The target is a serine protease from Paenibacillus, possibly a single domain of it, and the starting design is a 67-residue minibinder with three helices.

Target sequence: MSYFAITQDSRITDAVHLLGDAQMIKKILEQDIIGKRDEILHFDVKPNPGNEYMDYIESHLPIISNRLKQLWLRYDPKLFFKPVILLDQTVMRQEMYWLLIPDLIDCLASASAFHKNGTVKHLVLDRQKIGNCKVFKVAGLIERMIVIRLDVVESMLRRGFTGFQLCKVEMENG

Starting design: GSKEQRKMLAYLEKQFRKVAPRLSPSLRRFLEKSLESIRSKLDNGKKVERKEFKFVLNLLRIIKQAQ

Predicted complex (target, then binder):
């Protein structure tokens, strides 16, 4: 079974940019927000006539389009998402997005190597530690590493979702 | 006419009150200001453009769908 790291597509130069206080965004990422599950958030977007509203946005937070969230829930019904509305007041546009709160999985293999500053140099995951997880975050990394399973990837590609890049992750069959 | 626009505003205000407890403080304030802007225009005899009503209506609909 193959797994892929997902990131925002850096080739899309007009990707929407979320405005907001970086410290507030960090608090959202670090806090347990399960107790306020039904609270609806918003972010203003930077005005740009060419703004592209992609399916996967990850400049500060991993937020996904409504149609991508629906696809991911078909593969993994336990995924947790918090509703986010993107607002562009200059053109009176609003779009529903979803903040992914992924499960954190301790799946690093011993073959993984790190630079002196702690960033990952060579990433290897332990297939047995992943189990049946389809969309998850890798524990033990400084970098945000969201990983998705091949079956989810194939469905995303078949259906024409946009705004992401995929990098195959090396696996160890432990 | 003006009576129709005031009825639409009353409808939007009612829909807002239904969802207001679920909104973040900043989103709640945004909608409050949007509705007050519409009311101020009507109170001053100004025409409110269809797109202004549509923007608030669509925002409230999206909020309602975020169950």
């Amino acid at each position: 079974m193959s797994y892929f790291a997902i990131t925002q597509d850096s080739r899309i130069t007009d990707a929407v940019h979320l405005l907001g206080d970086a410290q507030m965004i960090k608090k959202i990422l670090e806090q347990d927000i399960i107790g306020k599950r039904d609270e609806i958030l918003h972010f203003d977007v930077k005005p740009n006539p060419g703004n592209e509203y992609m399916d996967y946005i990850e400049s500060h937070l991993p937020i996904i389009s409504n149609r991508l969230k629906q696809l991911w829930l078909r593969y993994d019904p336990k995924l947790f998402f918090k509703p986010v509305i993107l607002l562009d007041q200059t053109v009176m546009r609003q779009e529903m997005y979803w903040l992914l709160i992924p499960d954190l999985i301790d799946c690093l293999a011993s073959a993984s190597a790190f630079h002196k500053n702690g960033t990952v140099k060579h990433l290897v995951l332990d297939r047995q530690k992943i189990g049946n997880c389809k969309v998850f975050k890798v524990a033990g990394l400084i970098e945000r590493m969201i990983v998705i399973r091949l079956d989810v990837v194939e469905s995303m590609l078949r259906r024409g979702f946009t705004g992401f890049q995929l990098c195959k992750v090396e696996m160890e069959n432990g | 006419g003006s009576k129709e626009q005031r009825k639409m505003l009353a409808y939007l205000e009612k829909q807002f009150r239904k969802v207001a407890p679920r909104l973040s403080p900043s989103l709640r304030r945004f909608l409050e200001k949007s509705l007050e802007s519409i009311r101020s225009k009507l109170d001053n005899g100004k025409k409110v453009e269809r797109k202004e009503f549509k923007f608030v209506l669509n925002l409230l609909r999206i909020i309602k769908q975020a169950q």

The binder meets a largely strand-built face of the target in two stretches. In the first, binder Arg22 and Ser24 form backbone hydrogen bonds with target Ile40, while binder Ser26 and Leu27 meet target His42 and binder Phe30 rests against target Leu87 and Gln89. In the second, helix 3 lays Phe55, Leu59, Ile62, Ile63 and Ala66 across a patch that includes the target's Ile85, Leu87, Met92, Gln94 and Met96.

All structures here, and all judgments of whether binding rises, falls or holds, are computed rather than measured. Each round mutates the best design so far, called the incumbent, and is compared with it.

## Round 1: F55V, I62Q and Q65M

All three sites lie on binder helix 3. Phe55 touches the target's Met92 and Gln94, Ile62 touches its Ile85, Gln94 and Met96, and Gln65 grazes its Met96. How do F55V, I62Q and Q65M together change affinity?

They are predicted to lower it, and the starting design stays. The variant cannot be placed reliably on the target, so its contacts are unknown. Shrinking one hydrophobic side chain and making another polar may weaken the helix's grip, but no single mutation can be blamed.

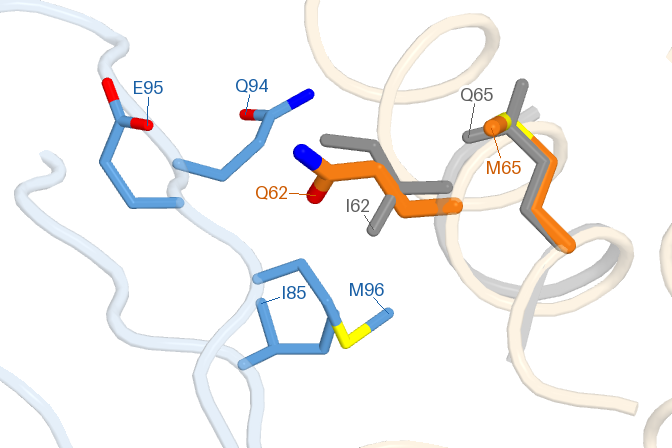
I62Q and Q65M near target Ile85, Gln94, Glu95 and Met96, with old side chains gray, new ones orange and target residues blue. Each close-up shows one of several predicted models, with close polar atoms joined by dashes; some don't hold up in repeat predictions, and the text doesn't count them.

## Round 2: L27N

Leu27, on binder helix 2, lies against target His42. Which direction does affinity move with L27N?

Sharply downward, by prediction, so the incumbent is unchanged. Again no trustworthy bound arrangement emerges. Asparagine is close to leucine in size but polar, which suggests that this spot needs a nonpolar surface against the histidine ring.

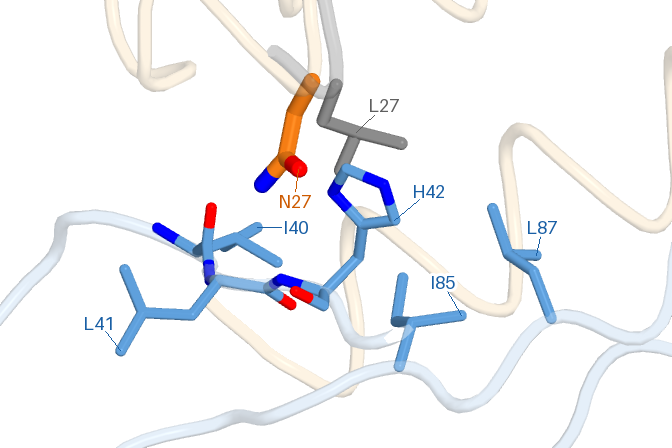
L27N, laid onto the earlier design's pose, near target Ile40, His42, Ile85 and Leu87.

## Round 3: R22Y, L59I and I62L

Arg22, on binder helix 1, shares a backbone hydrogen bond with target Ile40. On helix 3, Leu59 touches the target's Ile85, Leu87 and Gln94, and Ile62 its Ile85, Gln94 and Met96. Could you say whether R22Y, L59I and I62L improve affinity?

Yes, predicted affinity improves greatly, and all three are carried forward. Tyr22 keeps the backbone bond. Ile59 retains target Leu87 and Gln94 but leaves Ile85, while Leu62 keeps its predecessor's partners and adds Glu95. Binder Phe55 now also reaches target Leu87 and Gln89, and binder Asn58 meets target Gln94. Moving the branch points of two hydrophobic side chains may seat helix 3 better, though the credit belongs to the trio as a whole.

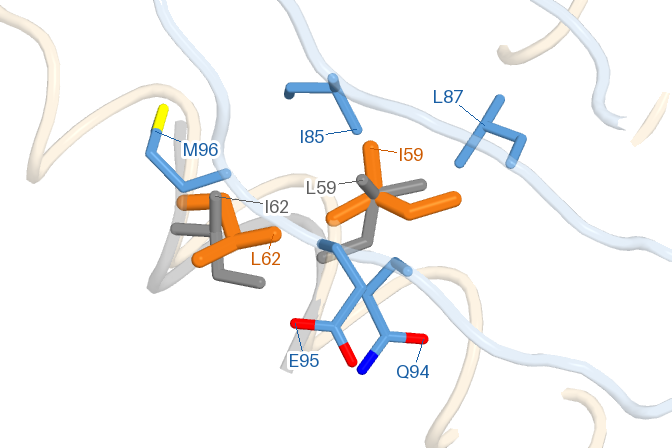
I62L and L59I beside target Ile85, Leu87, Gln94, Glu95 and Met96.

## Round 4: F55W

Binder Phe55, on helix 3, now touches target Leu87, Gln89, Met92 and Gln94. Does F55W reduce binding?

No, it increases modelled binding, and Trp55 joins the incumbent. The tryptophan covers target Leu87, Gln89 and Met92 and hydrogen-bonds to Gln94 and the backbone of Met92. Farther along the helix, binder Gln65 gains target Met96, while binder Ile63 and Ala66 lose Ile85 and Met96 respectively. A broader ring with a polar NH plausibly suits this mix of greasy and amide side chains.

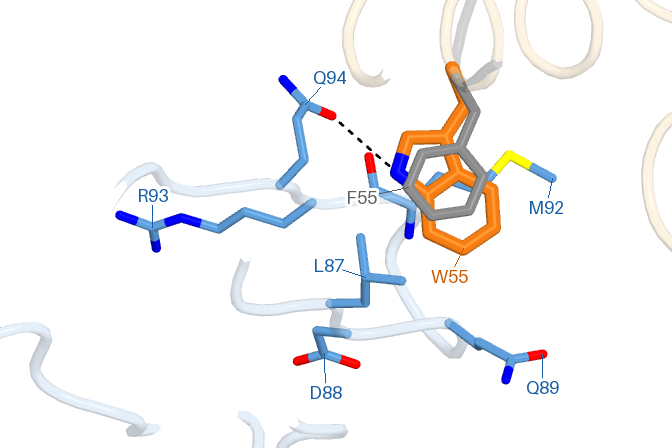
F55W among target Leu87, Asp88, Gln89, Met92, Arg93 and Gln94.

## Round 5: L23V

Leu23, in the loop after binder helix 1, leans on target Ile40. What does L23V do to affinity?

Predicted affinity is about the same, so Leu23 stays. Valine only brushes target Glu39 and Ile40. Binder Ser24 loses one hydrogen bond to Ile40, and binder Leu27 loses touch with that residue, while binder Ala66 gains it and binder Ile63 regains target Ile85. These shifts may offset one another.

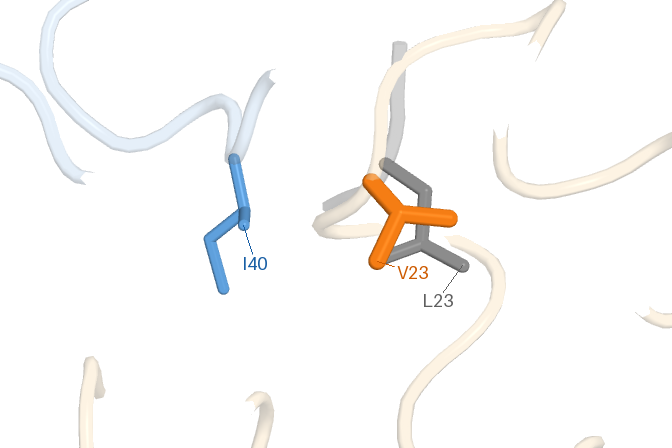
L23V next to target Ile40.

## Round 6: I59N

Ile59, on binder helix 3, sits against target Leu87 and Gln94. Which way does I59N move affinity?

Steeply downward in the prediction, and Ile59 is retained. Asparagine keeps target Gln94 but loses Leu87, and among other shifts binder Trp55 loses its bond to the backbone of target Met92. The likely cost is a polar amide where the target's leucine favors a hydrocarbon partner.

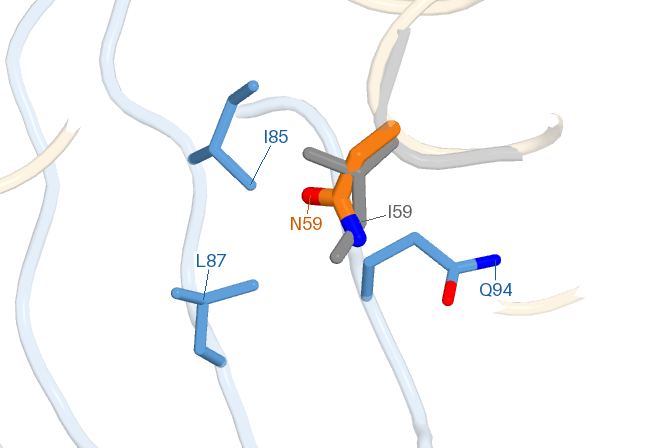
I59N facing target Ile85, Leu87 and Gln94.

## Round 7: Q65D

Gln65, near the end of binder helix 3, touches target Met96. Would you expect Q65D to improve affinity?

No, computed affinity is steady, and the incumbent stands. The shorter, charged aspartate makes no lasting contact, while binder Ala66 picks up target Met96 and binder Ile63 picks up Ile85. The glutamine's contact appears dispensable, perhaps because its neighbor can stand in.

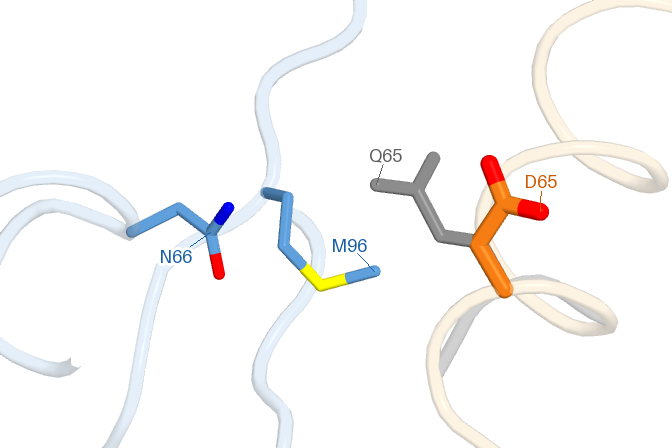
Q65D with target Asn66 and Met96.

## Round 8: S26N, K51V and I59F

Ser26, on binder helix 2, hydrogen-bonds to target His42. On helix 3, Lys51 touches target Met92, and Ile59 touches target Leu87 and Gln94. Do S26N, K51V and I59F reduce binding?

Yes, they are predicted to reduce it greatly, and none is kept. Asn26 only skims His42, while Val51 still meets Met92. Phe59 reaches Ile85 as well as Leu87 and Gln94, and both it and binder Trp55 gain backbone hydrogen bonds to Gln94. However, binder Tyr22 and Ser24 lose their backbone pairing with target Ile40, and binder Leu23 lets go of it too. Gains along helix 3 apparently cannot pay for that loosened anchor. The bulky ring or the altered position 26 could be responsible, but this round does not separate them.

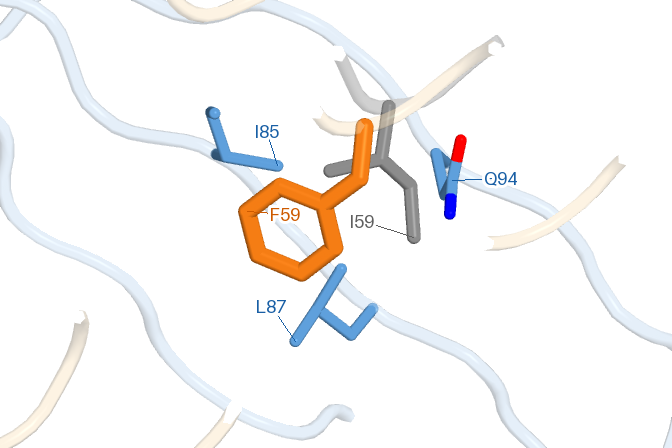
I59F against target Ile85, Leu87 and Gln94.

## Round 9: W55L

Binder Trp55 spans target Leu87, Gln89 and Met92, with hydrogen bonds to Gln94 and the Met92 backbone. How does W55L change affinity?

It lowers predicted affinity by a wide margin, so tryptophan stays. Leucine touches only target Met92 and Gln94 and makes neither bond, although binder Asn58 now hydrogen-bonds to Gln94. Being hydrophobic seems insufficient here without the breadth to reach target Leu87 and Gln89.

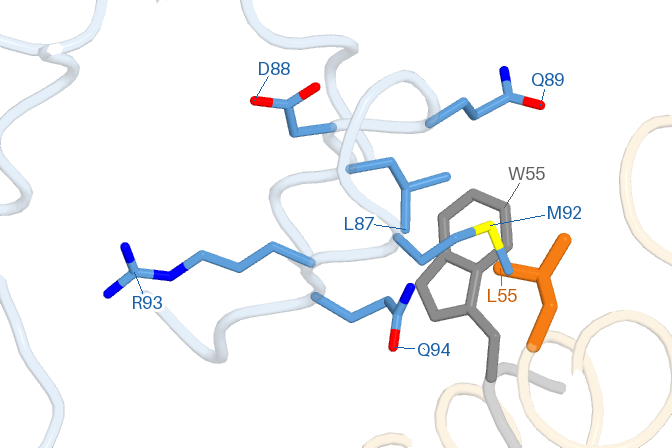
W55L near target Leu87, Gln89, Met92 and Gln94.

## Round 10: F30V

Phe30, on binder helix 2, rests on target Leu87 and Gln89. In which direction does F30V take affinity?

Upward, according to the calculation, and Val30 enters the incumbent. Valine keeps only target Leu87. Binder Ala66 gains target Ile40 and Met96, but binder Lys51 leaves target Met92, and Trp55 loses both hydrogen bonds while lying against target Leu87, Asp88, Gln89, Met92 and Gln94. The contacts do not readily explain the gain. A smaller residue may leave the tryptophan more room, and the result suggests that its bonds matter less than its coverage.

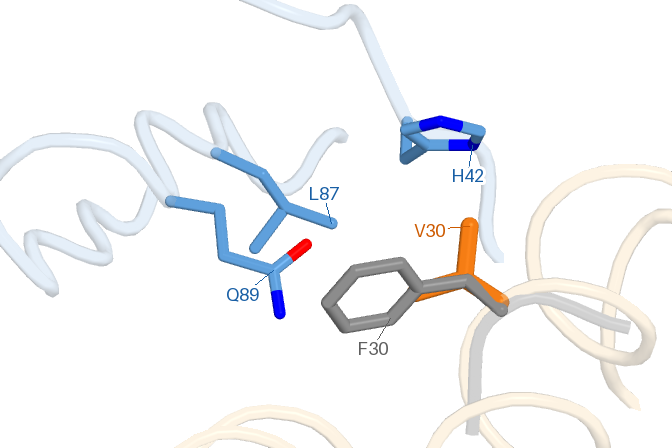
F30V near target His42, Leu87 and Gln89.

## Round 11: I59P

Binder Ile59 still touches target Leu87 and Gln94 from helix 3. Can you tell whether I59P improves affinity?

No, modelled affinity drops heavily, and the incumbent holds. Proline keeps target Gln94 but loses Leu87, as asparagine did, and among other shifts binder Ala66 leaves target Ile40. Proline also lacks the backbone NH that a helix uses for hydrogen bonding, so it may distort helix 3 as well as giving up a hydrophobic contact.

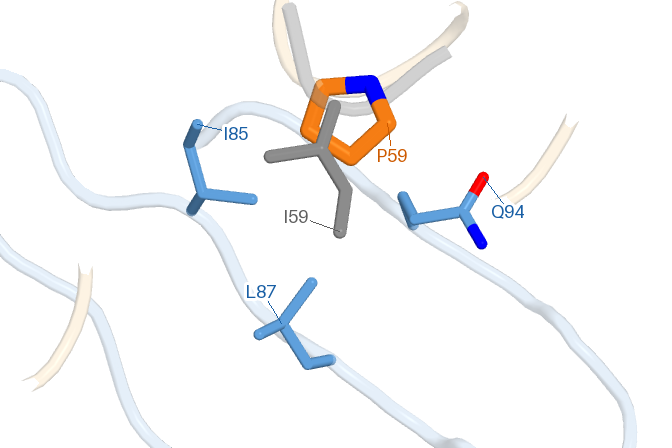
I59P opposite target Ile85, Leu87 and Gln94.

## Round 12: K33R

Lys33, on binder helix 2, has no persistent partner on the target. Does K33R weaken binding?

No, predicted binding holds, and the mutation is not adopted. Arginine finds no partner either. Exchanging one positive side chain for another outside the interface probably changes little that the target encounters.

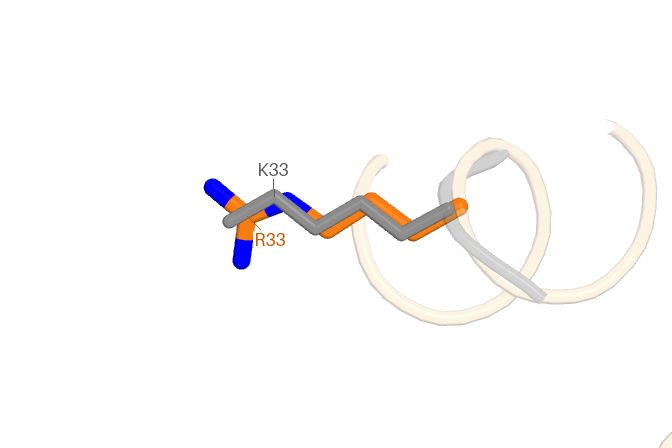
K33R, with no target residue close enough to be drawn.

## Round 13: I63A

Ile63, on binder helix 3, touches target Ile40. How does affinity respond to I63A?

It is predicted to stay about level, and Ile63 remains. Alanine makes only glancing contact with target Ile40 and Ile85. The larger side chain may be redundant because binder Leu23, Leu27 and Ala66 also cover Ile40.

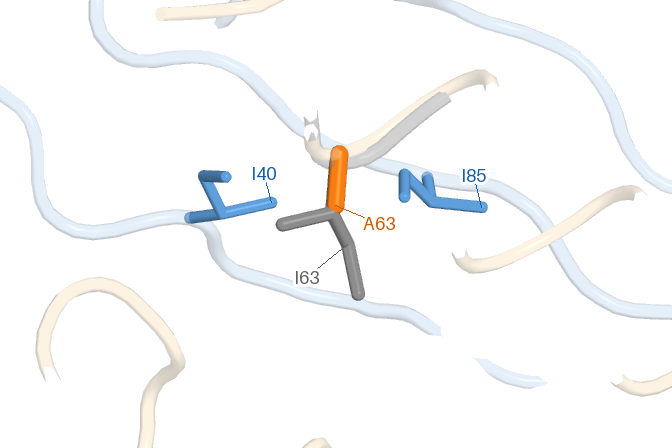
I63A beside target Ile40 and Ile85.

## Round 14: W55T

Binder Trp55 lies across target Leu87, Asp88, Gln89, Met92 and Gln94. Where does affinity go with W55T?

Far downward in the model, so Trp55 is kept. Threonine scarcely reaches target Met92 and Gln94 and misses the rest. Binder Asn58 again hydrogen-bonds to Gln94, evidently without making up the loss. As with leucine, the side chain is probably too small for this patch.

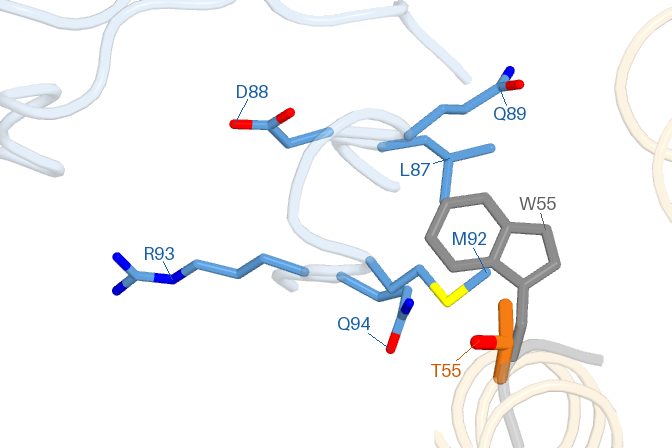
W55T near target Leu87, Asp88, Gln89, Met92 and Gln94.

## Round 15: L57G

Leu57 belongs to binder helix 3 but makes no sustained contact with the target. Is affinity improved by L57G?

No, computed affinity is essentially unchanged, and the incumbent stays. Glycine makes no contact either, which probably explains the indifference. It tends to destabilize helices, however, so steady predicted binding does not guarantee an equally stable binder.

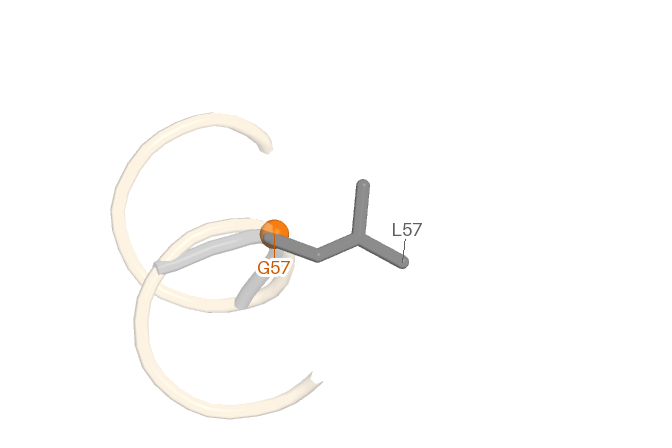
L57G, with no target residue near enough to be shown.

## The design and its target

The best design overall carries R22Y, L59I and I62L from round 3, F55W from round 4 and F30V from round 10. It is predicted to bind far better than the starting design, with a confidently modelled interface.

Final design: GSKEQRKMLAYLEKQFRKVAPYLSPSLRRVLEKSLESIRSKLDNGKKVERKEFKWVLNILRLIKQAQ

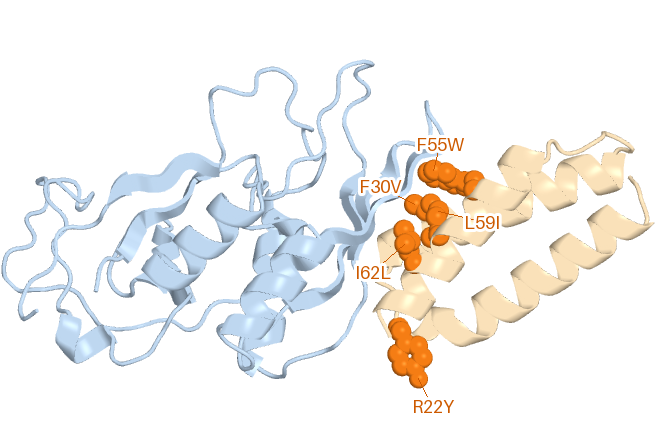
The whole final complex, with the target pale blue, the binder pale orange and side chains that differ from the start as orange spheres.

The predictions favor a binder that holds both stretches of the site. At target Ile40 and His42, that means preserving the backbone pairing from binder positions 22 and 24 and a nonpolar leucine at 27. Ser26 supplies a hydrogen bond to His42, though it was never tested alone.

Along helix 3, the predictions favor a large aromatic at binder position 55, best of those tried tryptophan, spread over target Leu87, Gln89, Met92 and Gln94. Position 59 suits a branched hydrophobic residue that reaches target Leu87, and leucine at 62 covers target Ile85 and Met96, although Ile59 and Leu62 arrived together with Tyr22. At binder position 30, valine is preferred to phenylalanine. Positions 23, 33, 57, 63 and 65 tolerate the single substitutions tried.

The changes to avoid, by these predictions, are asparagine at binder position 27 or 59, proline at 59, a smaller nonaromatic residue at 55, and combinations that add contacts on helix 3 at the expense of the backbone pairing with target Ile40.